# Antibody Substitutions at the Helical Face of an Hpt Domain

The surface covered by this antibody Fv is mostly helical, with a short glycine-rich loop, and mixes hydrophobic side chains with acidic and basic ones. It belongs to an Hpt domain-containing protein from Ignavibacteria. All structures and outcomes here are computed, and no affinity has been measured.

Target sequence: MRNNLNSAEFKYIRLDYLDELTGGDEEIMEEMLKLFLENTPVSLKNLGELCTQKNYEELKKAAHKFKPTLSYVGILELEGVVPEIEKLAGEADPEGKIPELLKELAFYCEKGVQEISSYFNKKQE

Starting Fv: VH: EVQLVESGGGLVKPGGSLKLSCAASGFEFSKNWMSWVRQSPEKRLEWVATIKNDGSEKYYPDSVKGRFTISRDNAKNTLYLQMSSLRSDDTAIYYCTRWVEVLGAFAYWGQGTILTVSS VL: DIVVTQSPKFMSTSAGDRVSITCKARQDVDFGLNWYQQKPGQSPKLLIYRATNRLTGVPDRFTGSGSGTDFTLTISSVQSEDVADYFCQQAYSLPSTFGAGTKLELK

Computed backbone of the complex, before any changes:
């Protein structure tokens, strides 16, 4: 049984969790990868803006919404990052740690977006 | 293509029993959680059973608990619903569904099989 | 059990109109709310999962919104093929429960 996603060359993206959750269904796995592509740039921009505004109530909600999408793509470098942003936003970031976490989040999410975009571009060829 | 084909519906008297089957194809059945959802003549939808991919966990609402048993045969790609102590309010179309965890939804539905419980 | 209340029960509209169907959960269900379409003589079909995500292949005139307890399905320009019953479903906690449905008809 062959899955085009299993043969893809991902450095940051890890599909083990998504494969388990979808029962190996490539169509559903690709649905979730497309969702990540579509939502991640908007979510990163929104999180950054809310952080700059110090709107911690909305920042917590936005981080909460983003968590599942990020968890499906399995970027190990980001384990715990969004949950920590959510937790600190609930505490109004007393030590000002959220900006650095957002930089880390953005860096690795951009790598993931590049890899998934490349996958879909090659598949279209 | 995912296909779910239910069978085994019919007319049963109150207190009777009936076993429904659902033949599955087009996906790895043994890796997927499966469910039954019913629709009353008034078109109300009700979840009635869910079974884990390996059959080790089964879940029911109180309305059918103790009367209905969901089961599966992964070698035959078949889902079952054994119903007993049937009542008139069990009259419905019974749909076989595939629960897709990452969507959190019943993403695939069969065409349904009709159970009528009447004296 | 988390009751979900759907309104309206019945809607008669004209082609091209914008319509909205609401679903209210008695308890916070986060984003765990789905929308299904059932055309006459057919089984239900998933439209929107986790409140806001349109399944691939569903026309973009269908939009899901909301979180927590208040959810809306909007059809921005109703087409004749949209004549159907629409159901919301909370899948946040067992037992999963459905709204009573909304019947959409064209005038």

HC and LC denote the antibody's heavy and light chains, and numbering is sequential along each chain. At the start, the HC covers target L21, T22, I28, M32 and Y72, mainly through CDR-H3, along with loop residues G23 and D25. The LC meets target E31, L35, H64 and K65. Each trial is compared with the parent sequence, meaning the best design so far.

## Trial 1: LC R50I

With LC R50I, predicted affinity is essentially unchanged. The arginine in CDR-L2 only grazes target Y72, and the isoleucine only grazes target M32, so the position appears to contribute little with either side chain. HC K31 also forms a salt bridge with target D19 in this model, without evident benefit. The starting design remains the parent sequence.

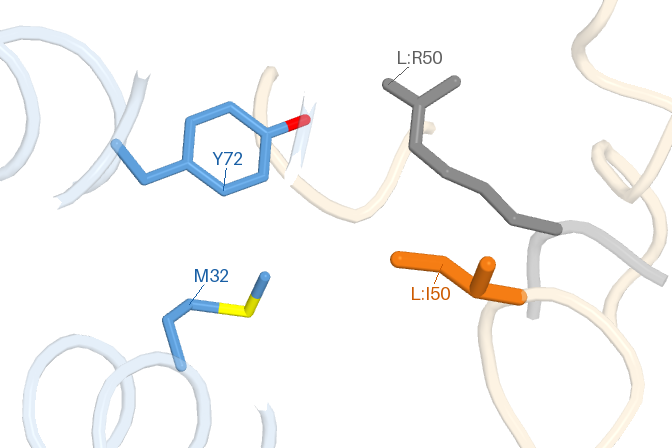
LC R50I near target M32 and Y72, with the old side chain in gray, the new one in orange and target residues in blue. Dashes in these pictures mark polar contacts in a single prediction; a bond that most other predictions lack is treated as absent in the text.

## Trial 2: HC K31R, LC R50V and LC L94I

Together, HC K31R, LC R50V and LC L94I make computed binding go up. In CDR-H1, the lysine rests against target G23. Arginine keeps that contact and adds a salt bridge to target D19 and a hydrogen bond to its backbone, as suits a guanidinium group with several donors. LC Y49, in the framework, also settles against target E31.

Neither LC V50 nor LC I94, in CDR-L3, makes a lasting contact. The arginine is therefore a plausible source of the gain, although this trial cannot isolate it. All three substitutions enter the parent sequence.

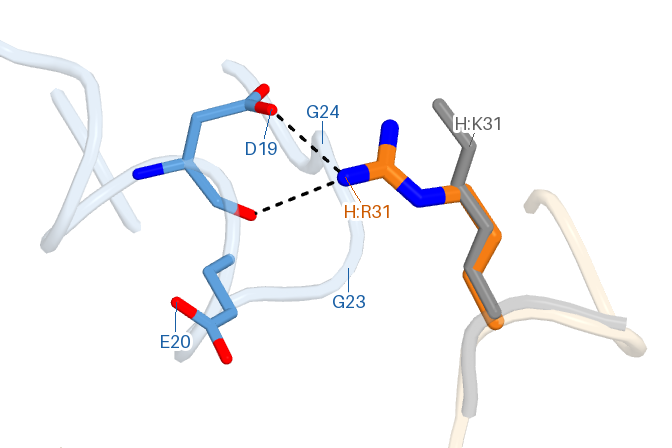
HC K31R beside target D19, E20, G23 and G24.

## Trial 3: LC T52D

LC T52D gives a predicted gain. The threonine in CDR-L2 hardly reaches target K65, whereas aspartate forms a salt bridge with it. Placing a negative charge beside this lysine is the likely benefit, and the gain comes even though HC R31 loses its hydrogen bond to the backbone of target D19. The substitution is carried forward.

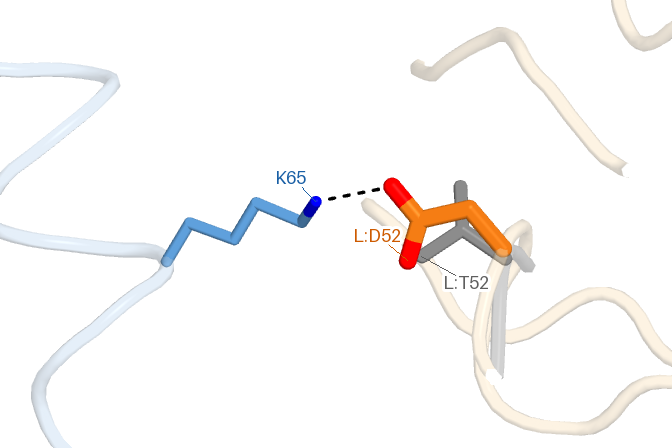
LC T52D beside target K65.

## Trial 4: HC L103Y

Predicted affinity is higher with HC L103Y. This CDR-H3 leucine only skims target I28, E31 and M32. The tyrosine lies against I28 and E31 and hydrogen bonds to E31. A ring tipped with a hydroxyl seems well matched to a site where a hydrophobic side chain adjoins a carboxylate.

Other contacts shift as well. HC E101 and V102 gain backbone hydrogen bonds with target L21, and HC N32 gains a hydrogen bond to the backbone of target G23. Meanwhile LC Y49 loses its hold on target E31, and LC N53 leaves target L35. The tyrosine joins the parent sequence.

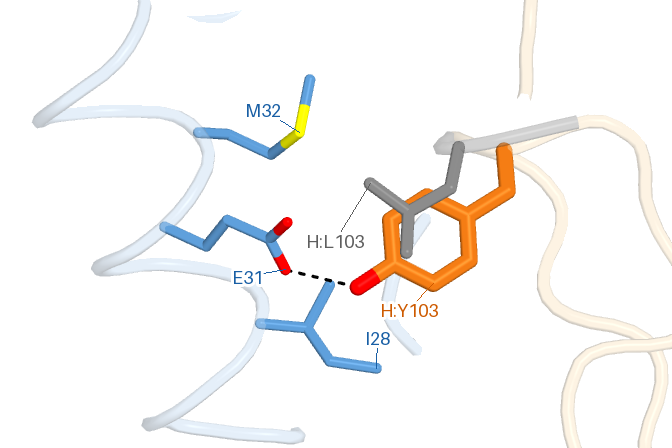
HC L103Y with target I28, E31 and M32.

## Trial 5: HC V100A and HC Y103S

Combining HC V100A with HC Y103S brings a large predicted loss. In the parent sequence, both CDR-H3 residues press against target I28, and the tyrosine also binds target E31. Alanine and serine are probably too short to cover this surface. The variant cannot be placed on the target with confidence, however, so its contacts are unknown, and the loss cannot be divided between the substitutions. Neither is kept.

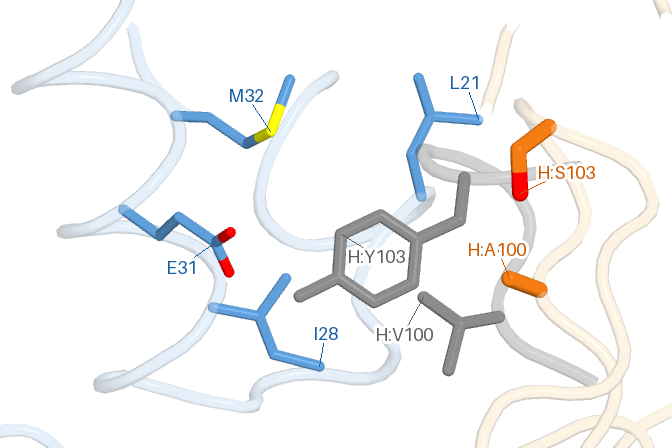
HC Y103S and HC V100A, laid onto the parent sequence's pose, with target L21, I28, E31 and M32.

## Trial 6: LC L55I

LC L55I leaves computed binding about level. The leucine in CDR-L2 makes only glancing contact with target E31, and isoleucine has no persistent contact. Exchanging similar hydrophobic side chains at the rim of the interface apparently matters little, and the parent sequence stands.

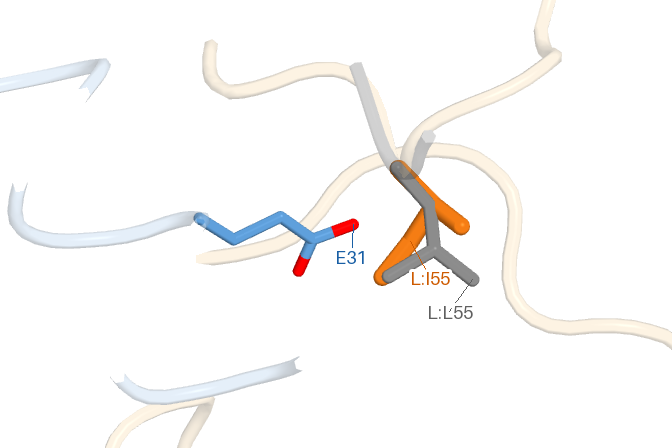
LC L55I near target E31.

## Trial 7: HC R31K, HC E101L and LC P95S

The combination of HC R31K, HC E101L and LC P95S has no clear effect on predicted affinity. Lysine stays against target G23 but lacks the salt bridge to target D19. Leucine, like the glutamate it replaces in CDR-H3, contacts target L21 through both packing and a backbone hydrogen bond. LC position 95 stays clear of the target.

Elsewhere, LC Y49 takes over from LC T56 in hydrogen bonding to target E31, and HC N32 moves against target G23. Either the D19 salt bridge is worth little or other changes offset its loss. None of the substitutions is retained.

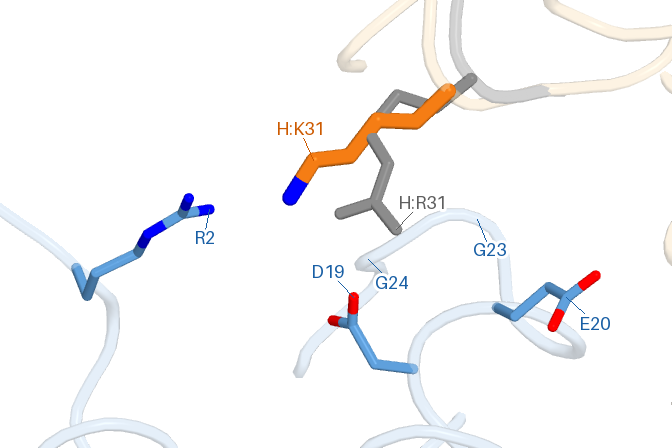
HC R31K with target R2, D19, E20, G23 and G24.

## Trial 8: HC V100F

Computed binding goes down sharply with HC V100F. Valine fits against target I28, while the phenylalanine variant yields no reliable arrangement of the complex. The likely explanation is that the ring is too bulky for the space. Taken with trial 5, this suggests a close fit at this position, though only the enlargement has been tested alone. Valine stays.

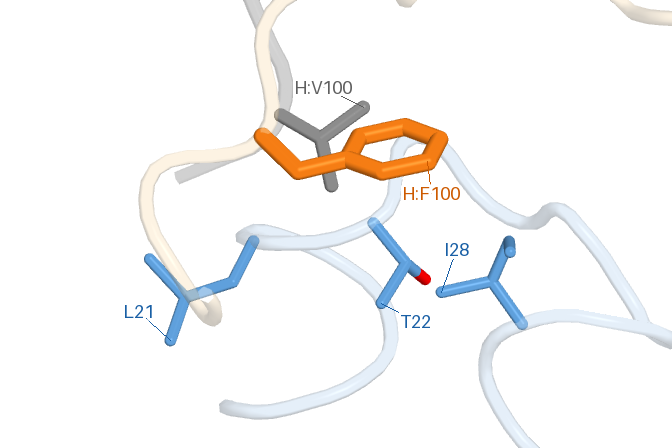
HC V100F with target L21, T22 and I28.

## Trial 9: LC F31A, LC Y49D and LC D52E

With LC F31A, LC Y49D and LC D52E, predicted affinity is much lower. Alanine removes the CDR-L1 ring that lies against target K65. Aspartate at position 49 gives up the tyrosine's faint contacts with target E31, M32 and L35, and may put a negative charge unfavorably near E31. Glutamate at position 52 preserves the salt bridge to K65, and LC N53 regains contact with L35.

The lost ring and the new charge are the likelier causes, but neither is isolated. The parent sequence is unchanged.

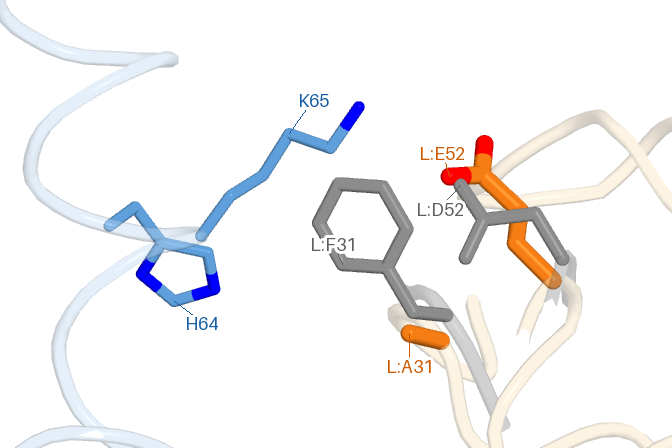
LC D52E and LC F31A with target H64 and K65.

## Trial 10: LC D30T and LC T56N

A predicted loss follows from LC D30T and LC T56N. The CDR-L1 aspartate sits against target H64 and hydrogen bonds to it, whereas threonine scarcely reaches it. In CDR-L2, asparagine fails to keep the threonine's hydrogen bond to target E31. HC N32 also loses its bond to the backbone of target G23. Both new side chains are polar, but they seem to lack the geometry or charge these partners favor. Both are discarded.

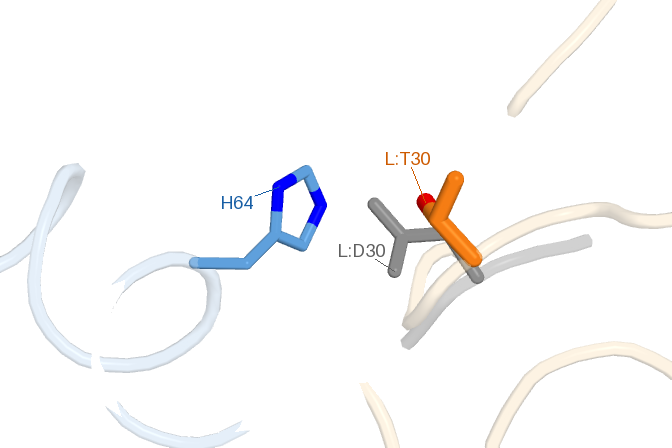
LC D30T beside target H64.

## Trial 11: HC E101Q and HC Y108V

Predicted affinity holds steady with HC E101Q and HC Y108V. Glutamine keeps the packing and backbone hydrogen bond with target L21, so the charge at position 101 appears dispensable. Valine at position 108, also in CDR-H3, gives up only a marginal contact with target I28. LC Y49 again replaces LC T56 as a hydrogen-bond partner of target E31. The parent sequence remains as it was.

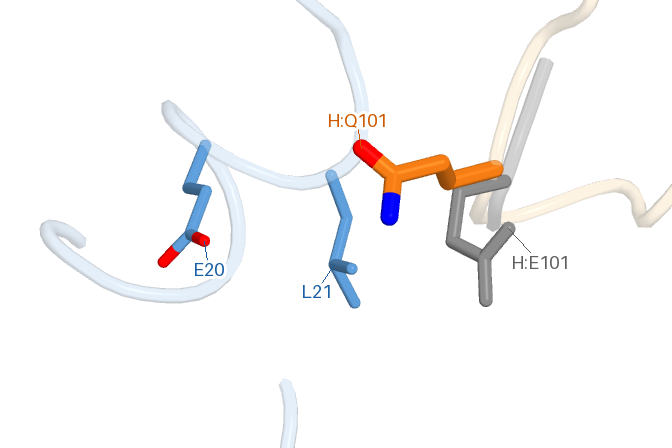
HC E101Q with target E20 and L21.

## Trial 12: HC E101L and LC V50R

Computed binding goes up with HC E101L and LC V50R. Leucine remains against target L21 but loses the backbone hydrogen bond. The restored LC arginine just brushes target P68, where valine had no regular contact.

These contacts do not explain the gain. Leucine may suit the hydrophobic L21 and avoid repulsion from target E20, yet it brought no net gain alongside the other substitutions in trial 7. Both substitutions enter the parent sequence, with the credit unresolved.

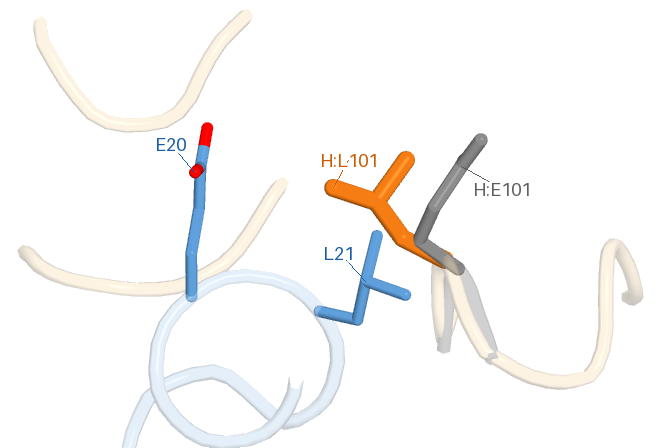
HC E101L with target E20 and L21.

## Trial 13: HC L101A, HC V102M and LC F31Y

HC L101A, HC V102M and LC F31Y together produce a large predicted loss. Alanine still touches target L21 and recovers the backbone hydrogen bond. Methionine keeps the CDR-H3 valine's contacts with target L21, T22, M32 and Y72, and tyrosine keeps those of the phenylalanine with target H64 and K65. HC R98 and LC T56 even add hydrogen bonds involving backbone atoms.

The contacts therefore leave the loss unexplained. Methionine might crowd a site shaped for valine, or alanine might bury too little surface. The variant is set aside.

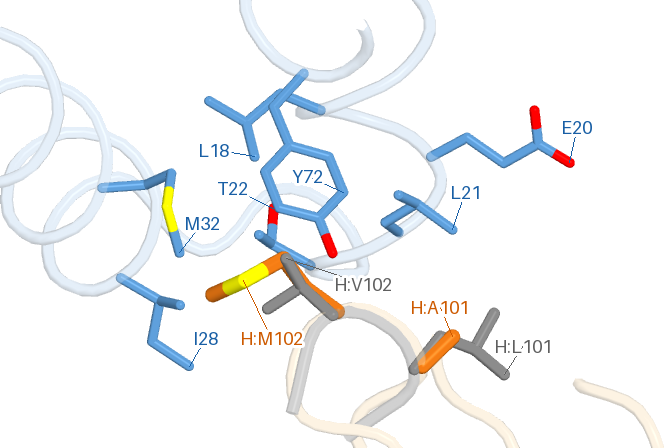
HC V102M and HC L101A with target L18, E20, L21, T22, I28, M32 and Y72.

## Trial 14: HC R31A, HC Y103F and LC L55F

Predicted affinity is lower with HC R31A, HC Y103F and LC L55F. Alanine keeps contact with target G23 but cannot form the salt bridge to target D19. Phenylalanine at HC position 103 still meets target I28, but loses the hydrogen bond to target E31 and the packing with E31 and M32. LC F55 loses the leucine's slight contact with E31.

A role for the tyrosine hydroxyl would agree with trial 4, although the other substitutions may share responsibility. None is carried forward.

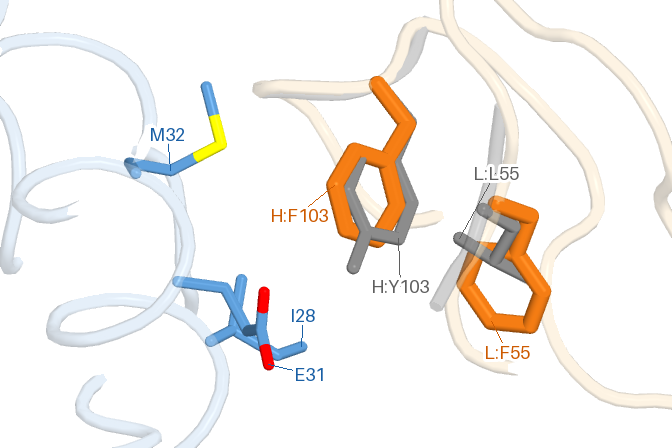
HC Y103F and LC L55F with target I28, E31 and M32.

## Trial 15: LC D30N

LC D30N makes computed binding go down. Asparagine still hydrogen bonds to target H64 but no longer nestles against it. Since the two side chains are nearly the same size, the negative charge probably matters here, close to target H64 and K65. That reading also fits the loss seen with threonine in trial 10. Aspartate is retained.

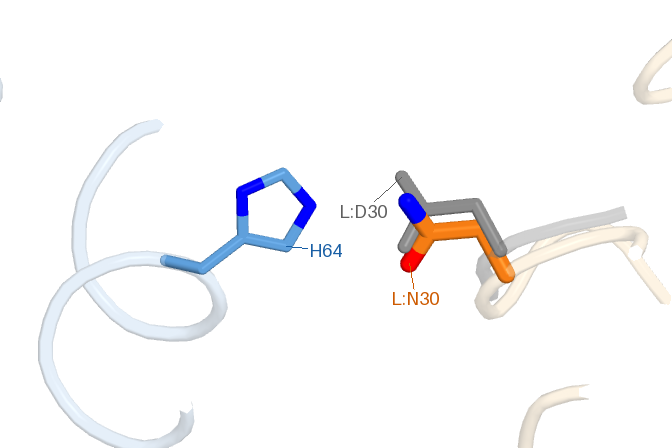
LC D30N beside target H64.

## The resulting design

The best design is the variant from trial 12. Its predicted affinity is far higher than that of the starting Fv, and its interface is modelled with confidence. It carries HC K31R, E101L and L103Y with LC T52D and L94I, while LC position 50 has returned to arginine.

Final Fv: VH: EVQLVESGGGLVKPGGSLKLSCAASGFEFSRNWMSWVRQSPEKRLEWVATIKNDGSEKYYPDSVKGRFTISRDNAKNTLYLQMSSLRSDDTAIYYCTRWVLVYGAFAYWGQGTILTVSS VL: DIVVTQSPKFMSTSAGDRVSITCKARQDVDFGLNWYQQKPGQSPKLLIYRADNRLTGVPDRFTGSGSGTDFTLTISSVQSEDVADYFCQQAYSIPSTFGAGTKLELK

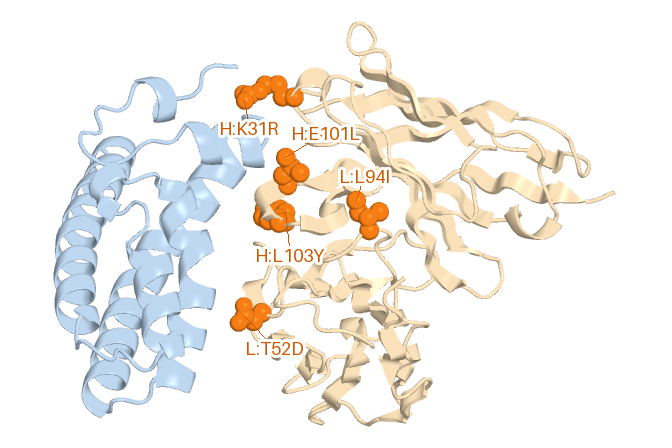
The final complex, with the target in pale blue, the Fv in pale orange and side chains that differ from the start as orange spheres.

## What this target wants from a binder

At the center, the predictions favor a closely fitted CDR-H3. HC V100 offers a compact hydrophobic side chain to target I28, and HC V102 covers target L21, T22, M32 and Y72. HC Y103 supplies a ring for target I28 and M32 and a hydroxyl for E31. HC position 101 is more tolerant, with leucine against target L21 in the best design.

Around this center, the predictions favor complementary charges. The clearest cases are LC D30 at target H64 and LC D52 at target K65, with the ring of LC F31 lying against both target residues. HC R98 pairs with target D25 but is never varied, and the value of the bridge from HC R31 to target D19 is uncertain. HC N32 and LC T56 add hydrogen bonds to target G23 and E31, respectively.

The predictions argue most directly against a bulky ring at HC position 100 and against neutralizing LC D30. Combined substitutions also warn against shrinking HC V100 and Y103, removing the HC Y103 hydroxyl, lengthening HC V102, or stripping the rings from LC F31 and Y49, though none of these changes is tested alone.